Engineer: The target is the putative esterase PA0474 from Pseudomonas aeruginosa: MMNVPEGFQPLFRSSPLLDLLGPFFCRQDAQRQLVVALRIDEKHCNHGGTAHGGLLSTLADVGLGYAMAFSREPPQPMVTVGLRLDFCGVARVGDWLEVHTRVDKLGQRMAFASARLHSGERLVASASGVFHLP

The starting antibody Fv, numbered sequentially along each chain, is: VH: QVQLVQSGAEVKKPGSSVKVSCKASGYTFSKYEISWVRQAPGQGLEYLGIIWIEYEVPNYNEKFKGRVTITADKSTSTAYMELSSLRSEDTAVYYCARMLQSARYSENTEGVWGQGTMVTVSS VL: DVVMTQSPLSLPVTLGQPASISCRSSQSLSFILGGGFLYWFQQRPGQSPRRLIYEISKRSSGVPDRFSGSGSGTDFTLKISRVEAEDVGVYYCMQFEFQPMTFGQGTKLEIK

Predicted complex (target, then binder):
């Protein structure tokens, strides 16, 4: 039985990639920003037993993408133009990994956001993203 | 056909507990949520909590946290709601429902409510 | 908690005429969690509720096309283009964008 922290619920948006990597969970933080989360499992890891950098990049892109899409009313799908990660620590099987986002700037055609990926108090990655409103 | 069948009516004394069952049939029980909602006589609908069955993740209305427990048994396709420390104001019809559209399956998911379970709390 | 306020609470309607029920949320509903959890339910006398509309405007299976939902932000509407006798009952809006799930007070539709 998966231990899911209080306040989280299954992510209702899906795609073939999210289904493969999932299950994903979500909640809102105090600033009404979406928090996307994942329990790290063996399928997420490289041969060394830590979460693959590509998996962490996917988690960051999902979190940032939703945060940007829902920064407008009505929500608008946005296209990732740039995504940069600094891998600050490791995540291992059993770690509960959360993506916390901040909208840095909403322009007319461009949006800028940042994210931090945490397991508990431990920073695993920091990310920034640039998004385009199609 | 999709169906939720609840346990029968109960009469309880203040301070006791009640456990209502909700047996699902006609669909893959584990792939959906079950919500619990009550309706006091002549009143509107009030949410108690939800369980996402696949991961056994419950969420509770804070108003009832500490008094409500929602569980599921995948092997019998049955969800349960237990409300403790009953008061007269807990007198209501209690419903289980699969009411949310599943984002995981894009087809229109039929919403289904159980028939309701009357719980009467009186001295 | 997000308060869902329905108007009117009592709605007497002549058969064959349109009806409109308003639902206003105390906070803007952006549906950031996904799922579009602004739903409408119908409860006929003596029956369990049934889902009419999900995701603001999508009709549930078996719901006649005379029912429609619309809205965004804080303001949502259920419309019945031509009221029929079987439409008698209480209508509830519901949101689950923010925990806890909350319902409007209900609108009792009656044939006058």
């Amino acid at each position: 039985m998966m231990n899911v922290p209080e306040g989280f619920q299954p992510l209702f948006r899906s795609s073939p990639l999210l289904d493969l990597l999932g299950p994903f969970f979500c909640r809102q933080d105090a600033q009404r920003q979406l928090v996307v989360a994942l329990r790290i499992d063996e399928k997420h890891c490289n041969h060394g037993g830590t979460a693959h950098g590509g998996l962490l990049s996917t988690l960051a892109d999902v979190g940032l993408g939703y945060a940007m899409a829902f920064s407008r009313e009505p929500p608008q799908p946005m296209v990732t133009v740039g995504l940069r990660l600094d891998f600050c620590g490791v995540a291992r099987v059993g770690d509960w990994l959360e993506v916390h986002t901040r909208v840095d700037k909403l322009g007319q055609r461009m949006a800028f956001a940042s994210a931090r990926l945490h397991s508990g108090e431990r920073l695993v990655a920091s990310a920034s993203g640039v998004f385009h409103l199609p | 056909q999709v169906q939720l069948v609840q346990s029968g009516a109960e009469v309880k004394k203040p301070g006791s507990s009640v456990k209502v069952s909700c047996k699902a049939s006609g669909y893959t029980f584990s792939k959906y949520e079950i919500s619990w909602v009550r309706q006091a006589p002549g009143q509107g609908l009030e949410y108690l909590g939800i369980i996402w069955i696949e991961y056994e993740v419950p969420n509770y209305n804070e108003k009832f946290k500490g008094r409500v427990t929602i569980t599921a048994d995948k092997s019998t396709s049955t969800a349960y709601m237990e409300l403790s420390s009953l008061r007269s104001e807990d007198t209501a019809v209690y419903y289980c429902a699969r009411m949310l559209q599943s984002a995981r399956y894009s087809e229109n998911t039929e919403g289904v409510w159980g028939q309701g379970t009357m719980v009467t709390v009186s001295s | 908690d997000v308060v869902m306020t329905q108007s009117p609470l009592s709605l007497p309607v002549t058969l064959g005429q349109p009806a409109s029920i308003s639902c206003r949320s105390s906070q803007s509903l952006s549906f950031i969690l996904g799922g579009g959890f602004l739903y409408w339910f119908q409860q006929r006398p003596g029956q369990s509720p049934r889902r009419l509309i999900y995701e603001i405007s999508k009709r549930s299976s078996g719901v006649p096309d005379r029912f429609s939902g619309s809205g965004s932000g804080t303001d949502f509407t259920l419309k019945i283009s031509r009221v029929e006798a079987e439409d008698v009952g209480v209508y509830y809006c519901m949101q689950f964008e923010f925990q806890p799930m909350t319902f409007g007070q209900g609108t009792k539709l009656e044939i006058k």

Analyst: Every structure and every effect on binding here is a computed prediction, not a measurement.

Engineer: With H: and L: marking the antibody chains and target residues left unprefixed, what does H:S102Y + L:S30R + L:F31G do?

Analyst: It is expected to enhance affinity and becomes the current lead. In CDR-H3, H:Ser102 has no stable contact, whereas tyrosine lies against Pro10, Leu11 and Phe12 and hydrogen-bonds to Gln9 and the Pro10 backbone. In CDR-L1, L:Arg30 turns a glancing contact into a salt bridge with Glu73 and a hydrogen bond to the Phe70 backbone, though it sits near the like-charged Arg32. L:Gly31 only grazes Phe70, as the phenylalanine does. The individual contributions cannot be separated.

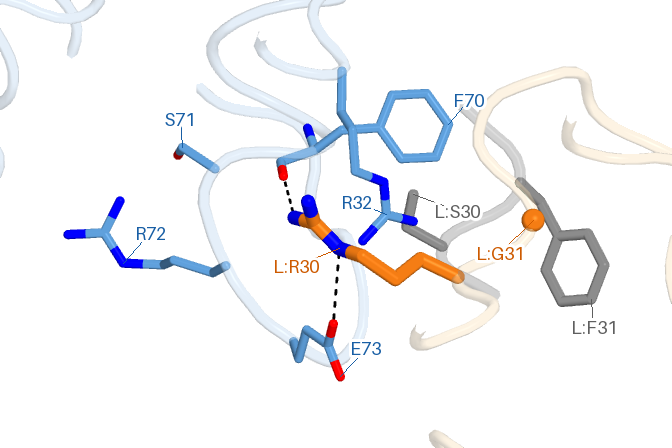
L:S30R + L:F31G near Arg32 and Phe70 through Glu73, with old side chains gray, new ones orange and target residues blue. These views use one predicted model apiece and draw its polar contacts as dashes; the description keeps to bonds found in a majority of the models.

Engineer: What about H:N59S + L:R30Y on that lead?

Analyst: That is expected to hurt, so the lead stands. Serine, probably too short, loses the hydrogen bond from H:Asn59 in CDR-H2 to the Phe8 backbone. L:Tyr30 gives up the Glu73 salt bridge, although it hydrogen-bonds to Gln28 and the Arg32 backbone. Either loss could matter.

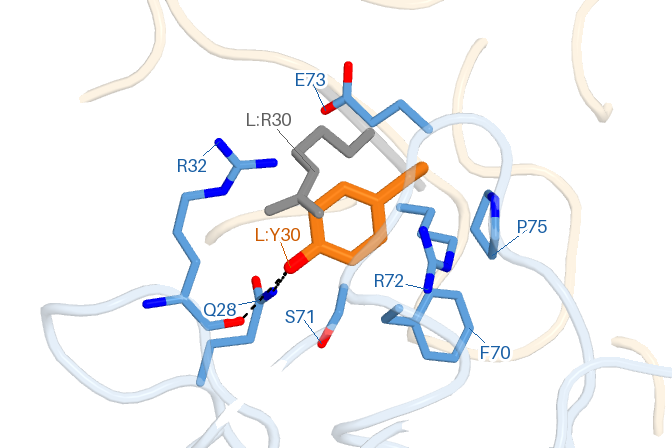
L:R30Y beside Gln28, Arg32, Phe70, Glu73 and Pro75.

Engineer: And H:E56N + L:M101F?

Analyst: This pair is expected to help slightly and is carried forward. H:Glu56 rests against Met1, which asparagine only brushes. L:Phe101 in CDR-L3 just reaches Gln9, where methionine has no lasting contact. These small changes do not explain the gain.

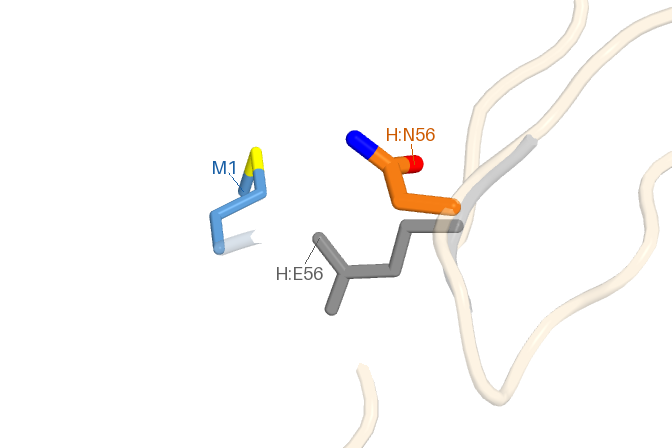
H:E56N next to Met1.

Engineer: How does L:R30P + L:Q99N fare?

Analyst: It is expected to reduce affinity and is dropped. In the current lead, L:Arg30 hydrogen-bonds to the backbones of Arg32 and Phe70. Proline cannot donate such bonds and merely skims Phe70 and Pro75; it may also constrain the loop. Neither L:Gln99 nor its replacement engages the target steadily here, though that mutation may still contribute.

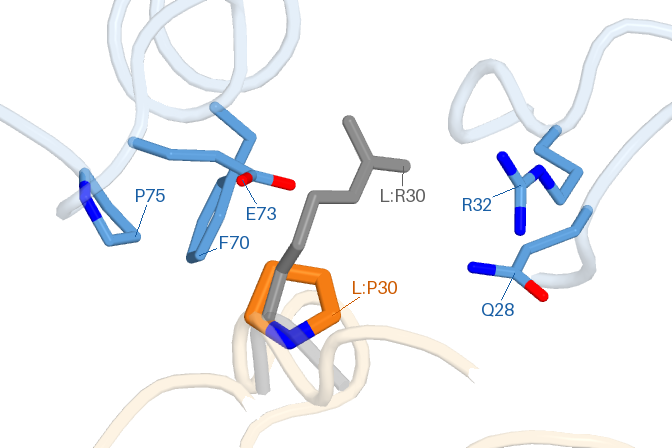
L:R30P with Gln28, Arg32, Phe70, Glu73 and Pro75.

Engineer: What happens with L:L33T + L:F96W?

Analyst: The pair is expected to hurt. L:Leu33 lightly touches several residues, including Phe12, Cys26 and Gln28, while threonine settles against Phe12. Meanwhile L:Trp96 loses the phenylalanine's packing on Phe12, and H:Trp52 and H:Arg104 lose theirs too. A small threonine may be poor compensation around that ring.

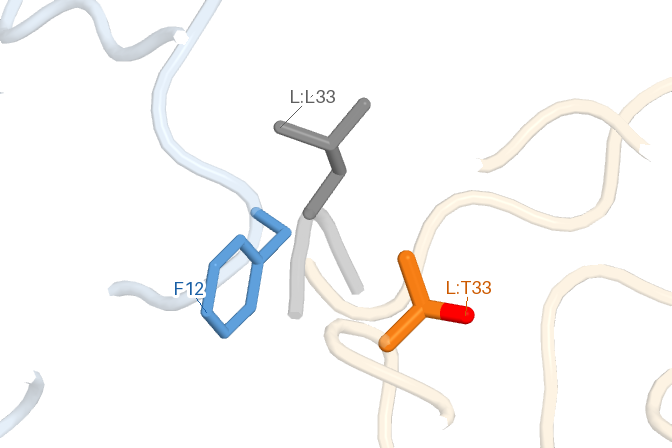
L:L33T against Phe12, with the old binder laid onto the new pose.

Engineer: And H:Y102H + L:E97S?

Analyst: This is expected to reduce affinity greatly. Histidine keeps the tyrosine's contact with Phe12, but L:Ser97 loses both the glutamate's salt bridge to Arg32 and its backbone hydrogen bond to Gln28. The pose shifts, and H:Tyr55 leaves Pro10 and Phe25. Losing the charge pair is a plausible cause, though the histidine may share the blame.

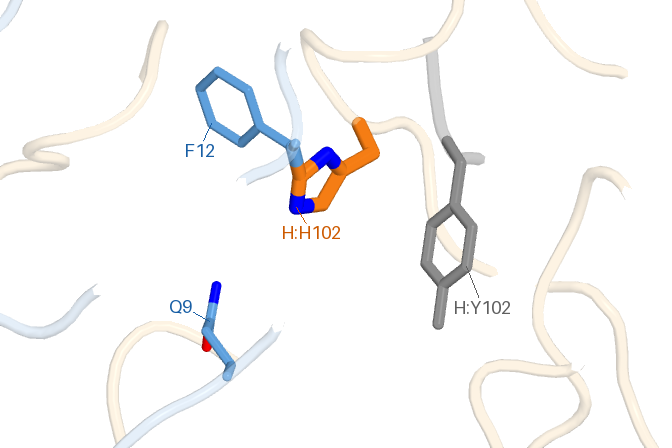
H:Y102H beside Gln9 and Phe12.

Engineer: What does H:Y102W + L:G34D give?

Analyst: Predicted affinity is about unchanged, so the lead stays. Tryptophan lies on Phe12 as tyrosine does, suggesting room for a larger aromatic ring. L:Asp34, like the glycine, makes only marginal contact there.

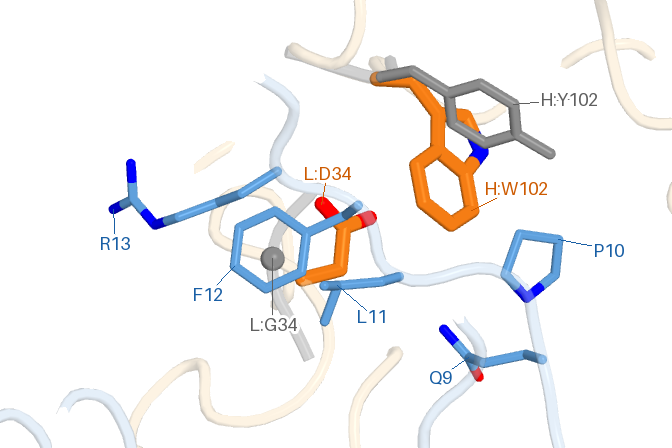
H:Y102W + L:G34D along Gln9 through Arg13.

Engineer: How about L:R30Y + L:I32F + L:L33Q?

Analyst: It is expected to make little difference. L:Tyr30 trades arginine's hydrogen bonds for packing across Phe70, Glu73 and Pro75. L:Phe32 keeps isoleucine's contacts with Gln28 and Phe70 but loses Leu34. L:Gln33 replaces leucine's faint contacts with hydrogen bonds to the backbone of Pro10, Phe12 and Arg13. Losses elsewhere, including H:Tyr55 on Phe25, may offset those bonds.

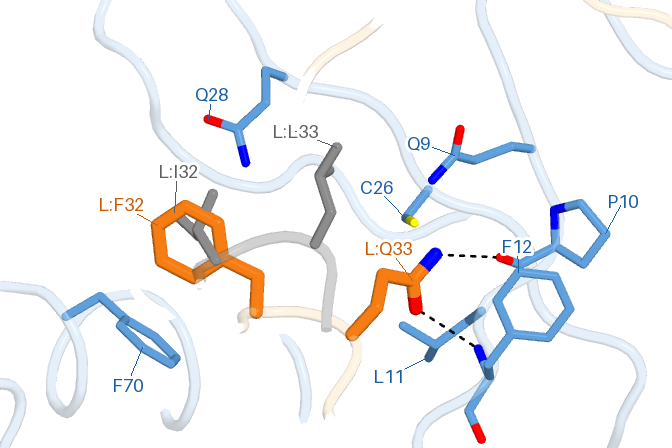
L:I32F + L:L33Q among Gln9 through Phe12, Cys26, Gln28 and Phe70.

Engineer: And L:G35F + L:F96T?

Analyst: Expected affinity stays about level. L:Thr96 gives up packing on Phe12, while L:Phe35 covers Gln9 and Phe12, where glycine hardly reaches. One aromatic ring may be standing in for the other.

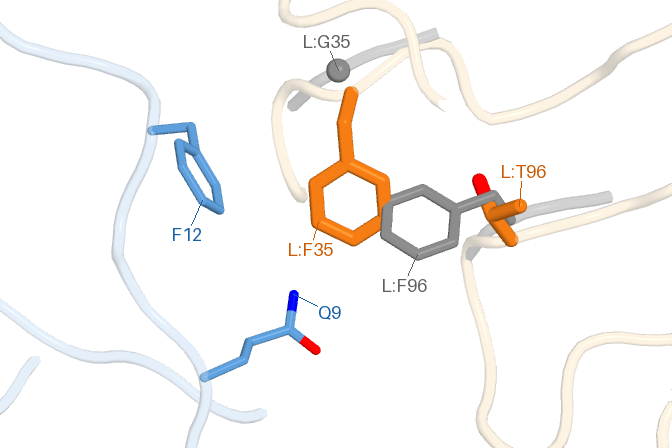
L:G35F + L:F96T around Gln9 and Phe12.

Engineer: What does L:L33Y do alone?

Analyst: It is expected to reduce affinity. Tyrosine makes firmer contacts than leucine, hydrogen-bonding to Gln9 and pressing against Gln9, Phe12 and Cys26. However, the salt bridge from H:Arg104 to Asp19 and the backbone bond from L:Gly31 to Arg13 disappear. Fitting the ring may disturb the wider interface, so more local contact need not mean a better design.

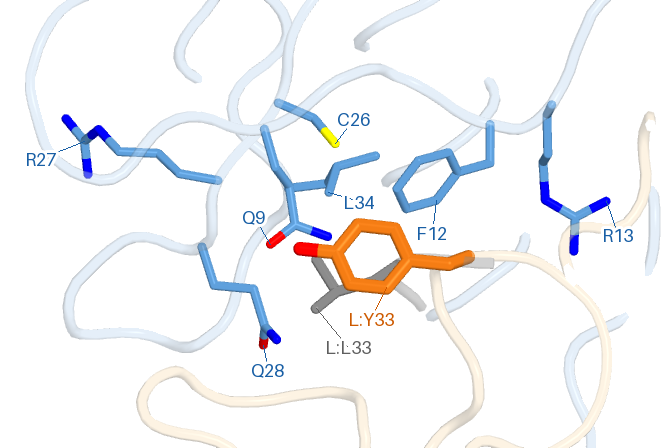
L:L33Y among Gln9, Phe12, Arg13, Cys26 through Gln28, and Leu34.

Engineer: And H:Y32S?

Analyst: This mutation is expected to enhance affinity, and the mutant becomes the current lead. Neither residue at this CDR-H1 position holds a target contact, so the effect appears indirect. H:Tyr102 gains hydrogen bonds to Gln9 and the backbones of Pro10 and Phe12, although the salt bridges to Glu6 and Asp19 go. The smaller side chain may let CDR-H3 settle better against the target loop.

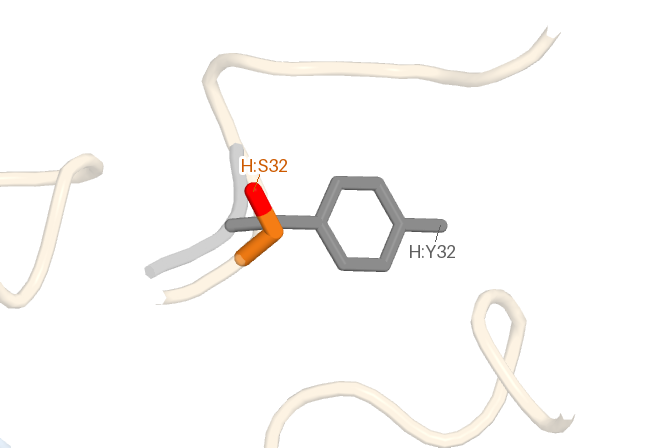
H:Y32S, with no target residue close enough to draw.

Engineer: From there, what about H:W52Y + H:A103W + L:S28W?

Analyst: Together they are expected to hurt, and are not kept. H:Tyr52 retains tryptophan's contacts with Gln9 and Pro10 and adds Phe12. H:Trp103 spreads over Phe12, Arg13 and Ser14, far beyond alanine's reach, and L:Trp28 adds Glu73. Yet H:Tyr102 loses its hydrogen bonds, which may outweigh the extra packing.

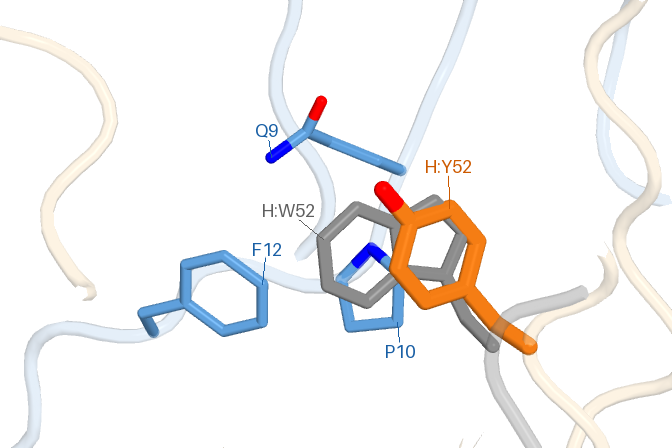
H:W52Y beside Gln9, Pro10 and Phe12.

Engineer: How does H:W52Y + H:R104F compare with the lead?

Analyst: It is expected to hurt badly. H:Arg104 hydrogen-bonds to the Leu11 backbone and pairs its own backbone with that of Phe12; phenylalanine keeps only the packing on Phe12. H:Tyr52 gains a bond to Gln9, but H:Tyr102 loses its bonds to Gln9 and Pro10. This loop seems to need polar partners as well as hydrophobic cover.

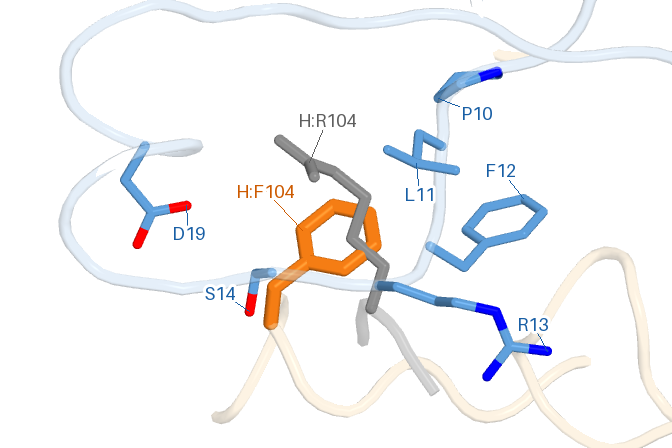
H:R104F near Pro10 through Ser14 and Asp19.

Engineer: And L:I32Y + L:L33T?

Analyst: That mutant is expected to reduce affinity sharply. In the lead, L:Ile32 sits on Gln28 and Phe70, and L:Leu33 on Arg27. Tyrosine leaves Phe70 to lie among Phe12, Cys26, Gln28 and Leu34, while threonine moves to Phe12. The pose shifts and CDR-H3 loses hydrogen bonds. Both mutants containing L:L33T fare worse, but neither isolates it.

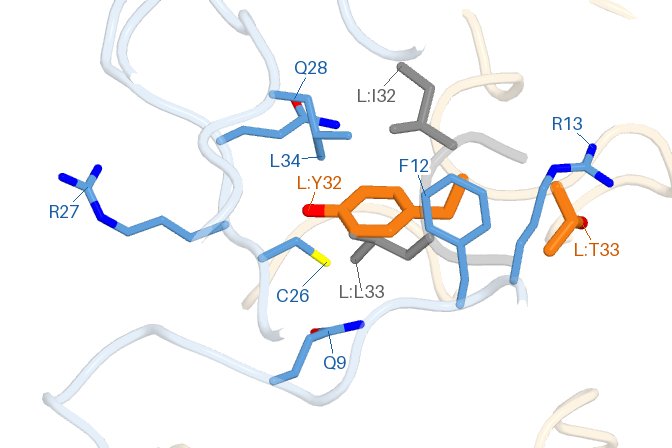
L:I32Y + L:L33T near Phe12, Cys26 through Gln28, and Leu34, with the old binder laid onto the new pose.

Engineer: What comes of H:R104L + L:R30W?

Analyst: It is expected to hurt a great deal. H:Leu104 loses arginine's hold on Leu11 and Phe12 and scarcely reaches Pro10. L:Trp30 leaves Arg32 for Glu73, Pro74 and Pro75. Both replacements of H:Arg104 accompany large predicted losses, which points toward that arginine, although each comes with another mutation.

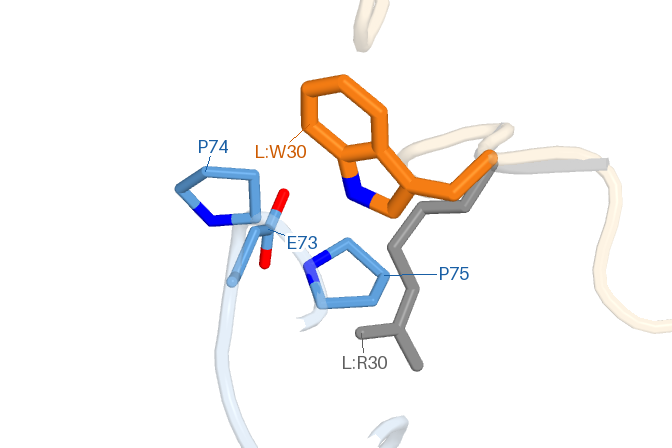
L:R30W against Glu73, Pro74 and Pro75, with the old binder laid onto the new pose.

Engineer: And L:S28W + L:I32V?

Analyst: No real change in affinity is expected. L:Trp28 keeps serine's backbone bond to Arg32, which needs no particular side chain, and adds contact with Glu73. L:Val32 stays on Gln28 and exchanges Phe70 for Leu34, apparently a fair trade between hydrophobic neighbors.

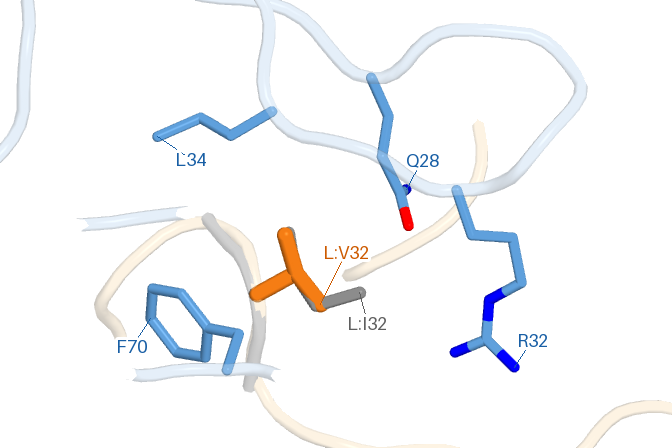
L:I32V among Gln28, Arg32, Leu34 and Phe70.

Engineer: What about H:Y55I + H:N59S + L:L29D?

Analyst: This combination is expected to reduce affinity greatly. H:Ile55 keeps Pro10 and Phe25 and adds Gln9, but loses tyrosine's contact with Pro23. H:Ser59 again lacks the bond to Phe8. L:Asp29 grazes Glu73 where leucine grazes Arg32, and contacts from L:Ile32 and L:Glu97 to Gln28 vanish. The damage may be spread over both chains.

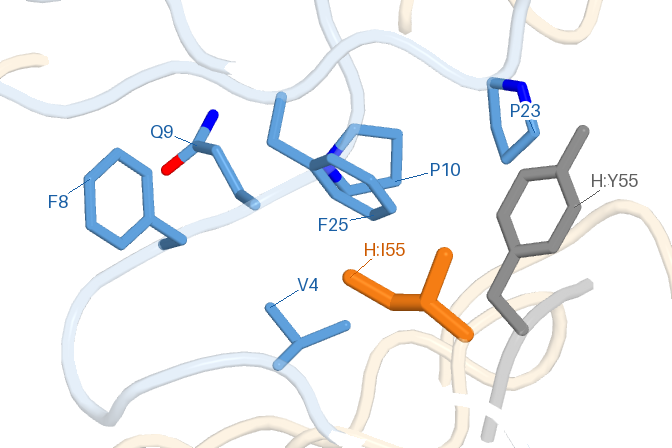
H:Y55I with Val4, Phe8 through Pro10, Pro23 and Phe25.

Engineer: How does L:G31P + L:G36N do?

Analyst: It is expected to be roughly neutral. L:Pro31 rests on Pro75, where glycine only skims Phe70, but neighboring L:Ile32 loses Phe70. L:Asn36, like the glycine, has no stable target contact.

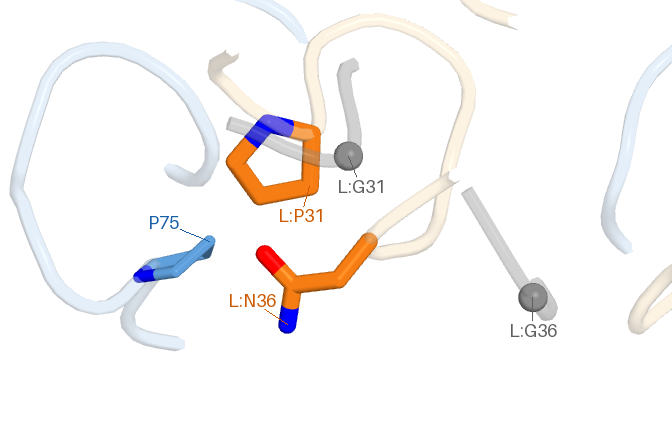
L:G31P + L:G36N with Pro75.

Engineer: And H:Q101D + L:R30S?

Analyst: Predicted affinity hardly moves, and the lead remains. Neither H:Gln101 nor aspartate holds on to the target. L:Ser30 loses arginine's packing on Arg32 but also removes the like-charge pairing, and these may cancel. The salt bridge from L:Glu97 to Arg32 goes too, so that bridge alone seems not to be essential.

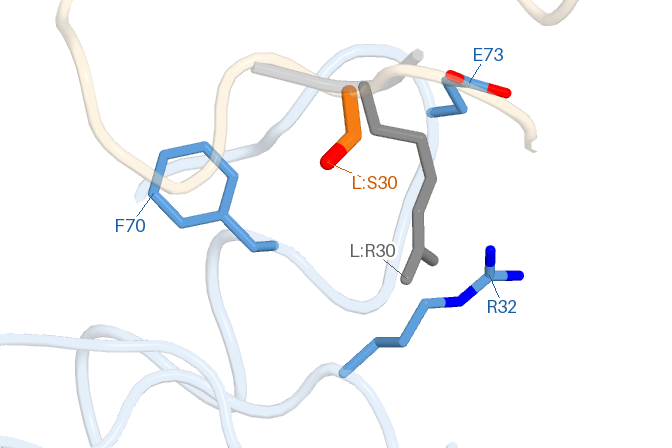
L:R30S near Arg32, Phe70 and Glu73.

Engineer: Which design is best overall?

Analyst: The one carrying H:Y32S + H:E56N + H:S102Y + L:S30R + L:F31G + L:M101F. This set is expected to enhance affinity greatly over the start, and the interface is predicted with confidence. Its sequence is: VH: QVQLVQSGAEVKKPGSSVKVSCKASGYTFSKSEISWVRQAPGQGLEYLGIIWIEYNVPNYNEKFKGRVTITADKSTSTAYMELSSLRSEDTAVYYCARMLQYARYSENTEGVWGQGTMVTVSS VL: DVVMTQSPLSLPVTLGQPASISCRSSQSLRGILGGGFLYWFQQRPGQSPRRLIYEISKRSSGVPDRFSGSGSGTDFTLKISRVEAEDVGVYYCMQFEFQPFTFGQGTKLEIK

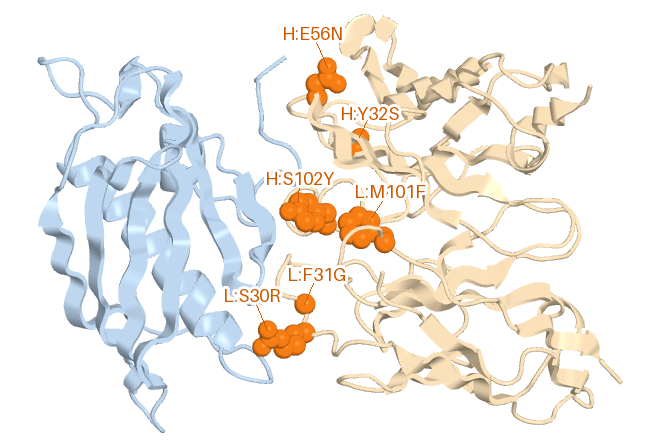
The final complex, with the target pale blue, the binder pale orange and side chains that differ from the start as orange spheres.

Engineer: What does this target want from a binder?

Analyst: The predictions favor aromatic packing combined with hydrogen bonds along the target loop from Phe8 to Phe12. H:Tyr102 and H:Arg104 both cover Phe12 and bond to the loop's backbone. Tryptophan appears tolerated in place of H:Tyr102, and a small serine at H:32 seems to help indirectly. In CDR-H2, the favored set is H:Trp52 on Gln9 and Pro10, H:Tyr55 across Pro10, Pro23 and Phe25, and H:Asn59 reaching the Phe8 backbone.

On the light chain, they favor a hydrophobic residue at L:32 against Gln28, whether isoleucine, valine or phenylalanine, and leucine or perhaps glutamine at L:33. L:Glu97 and L:Phe98 meet Arg32, while L:30 is more permissive, with tyrosine and serine each appearing in a neutral mutant.

The predictions argue against tyrosine at L:33. Less directly, because the mutations come in combination, they also disfavor threonine there, hydrophobic replacements for H:Arg104, and serine in place of H:Asn59 or L:Glu97. Extra bulk is not expected to pay when it costs CDR-H3 its hydrogen bonds to the target loop.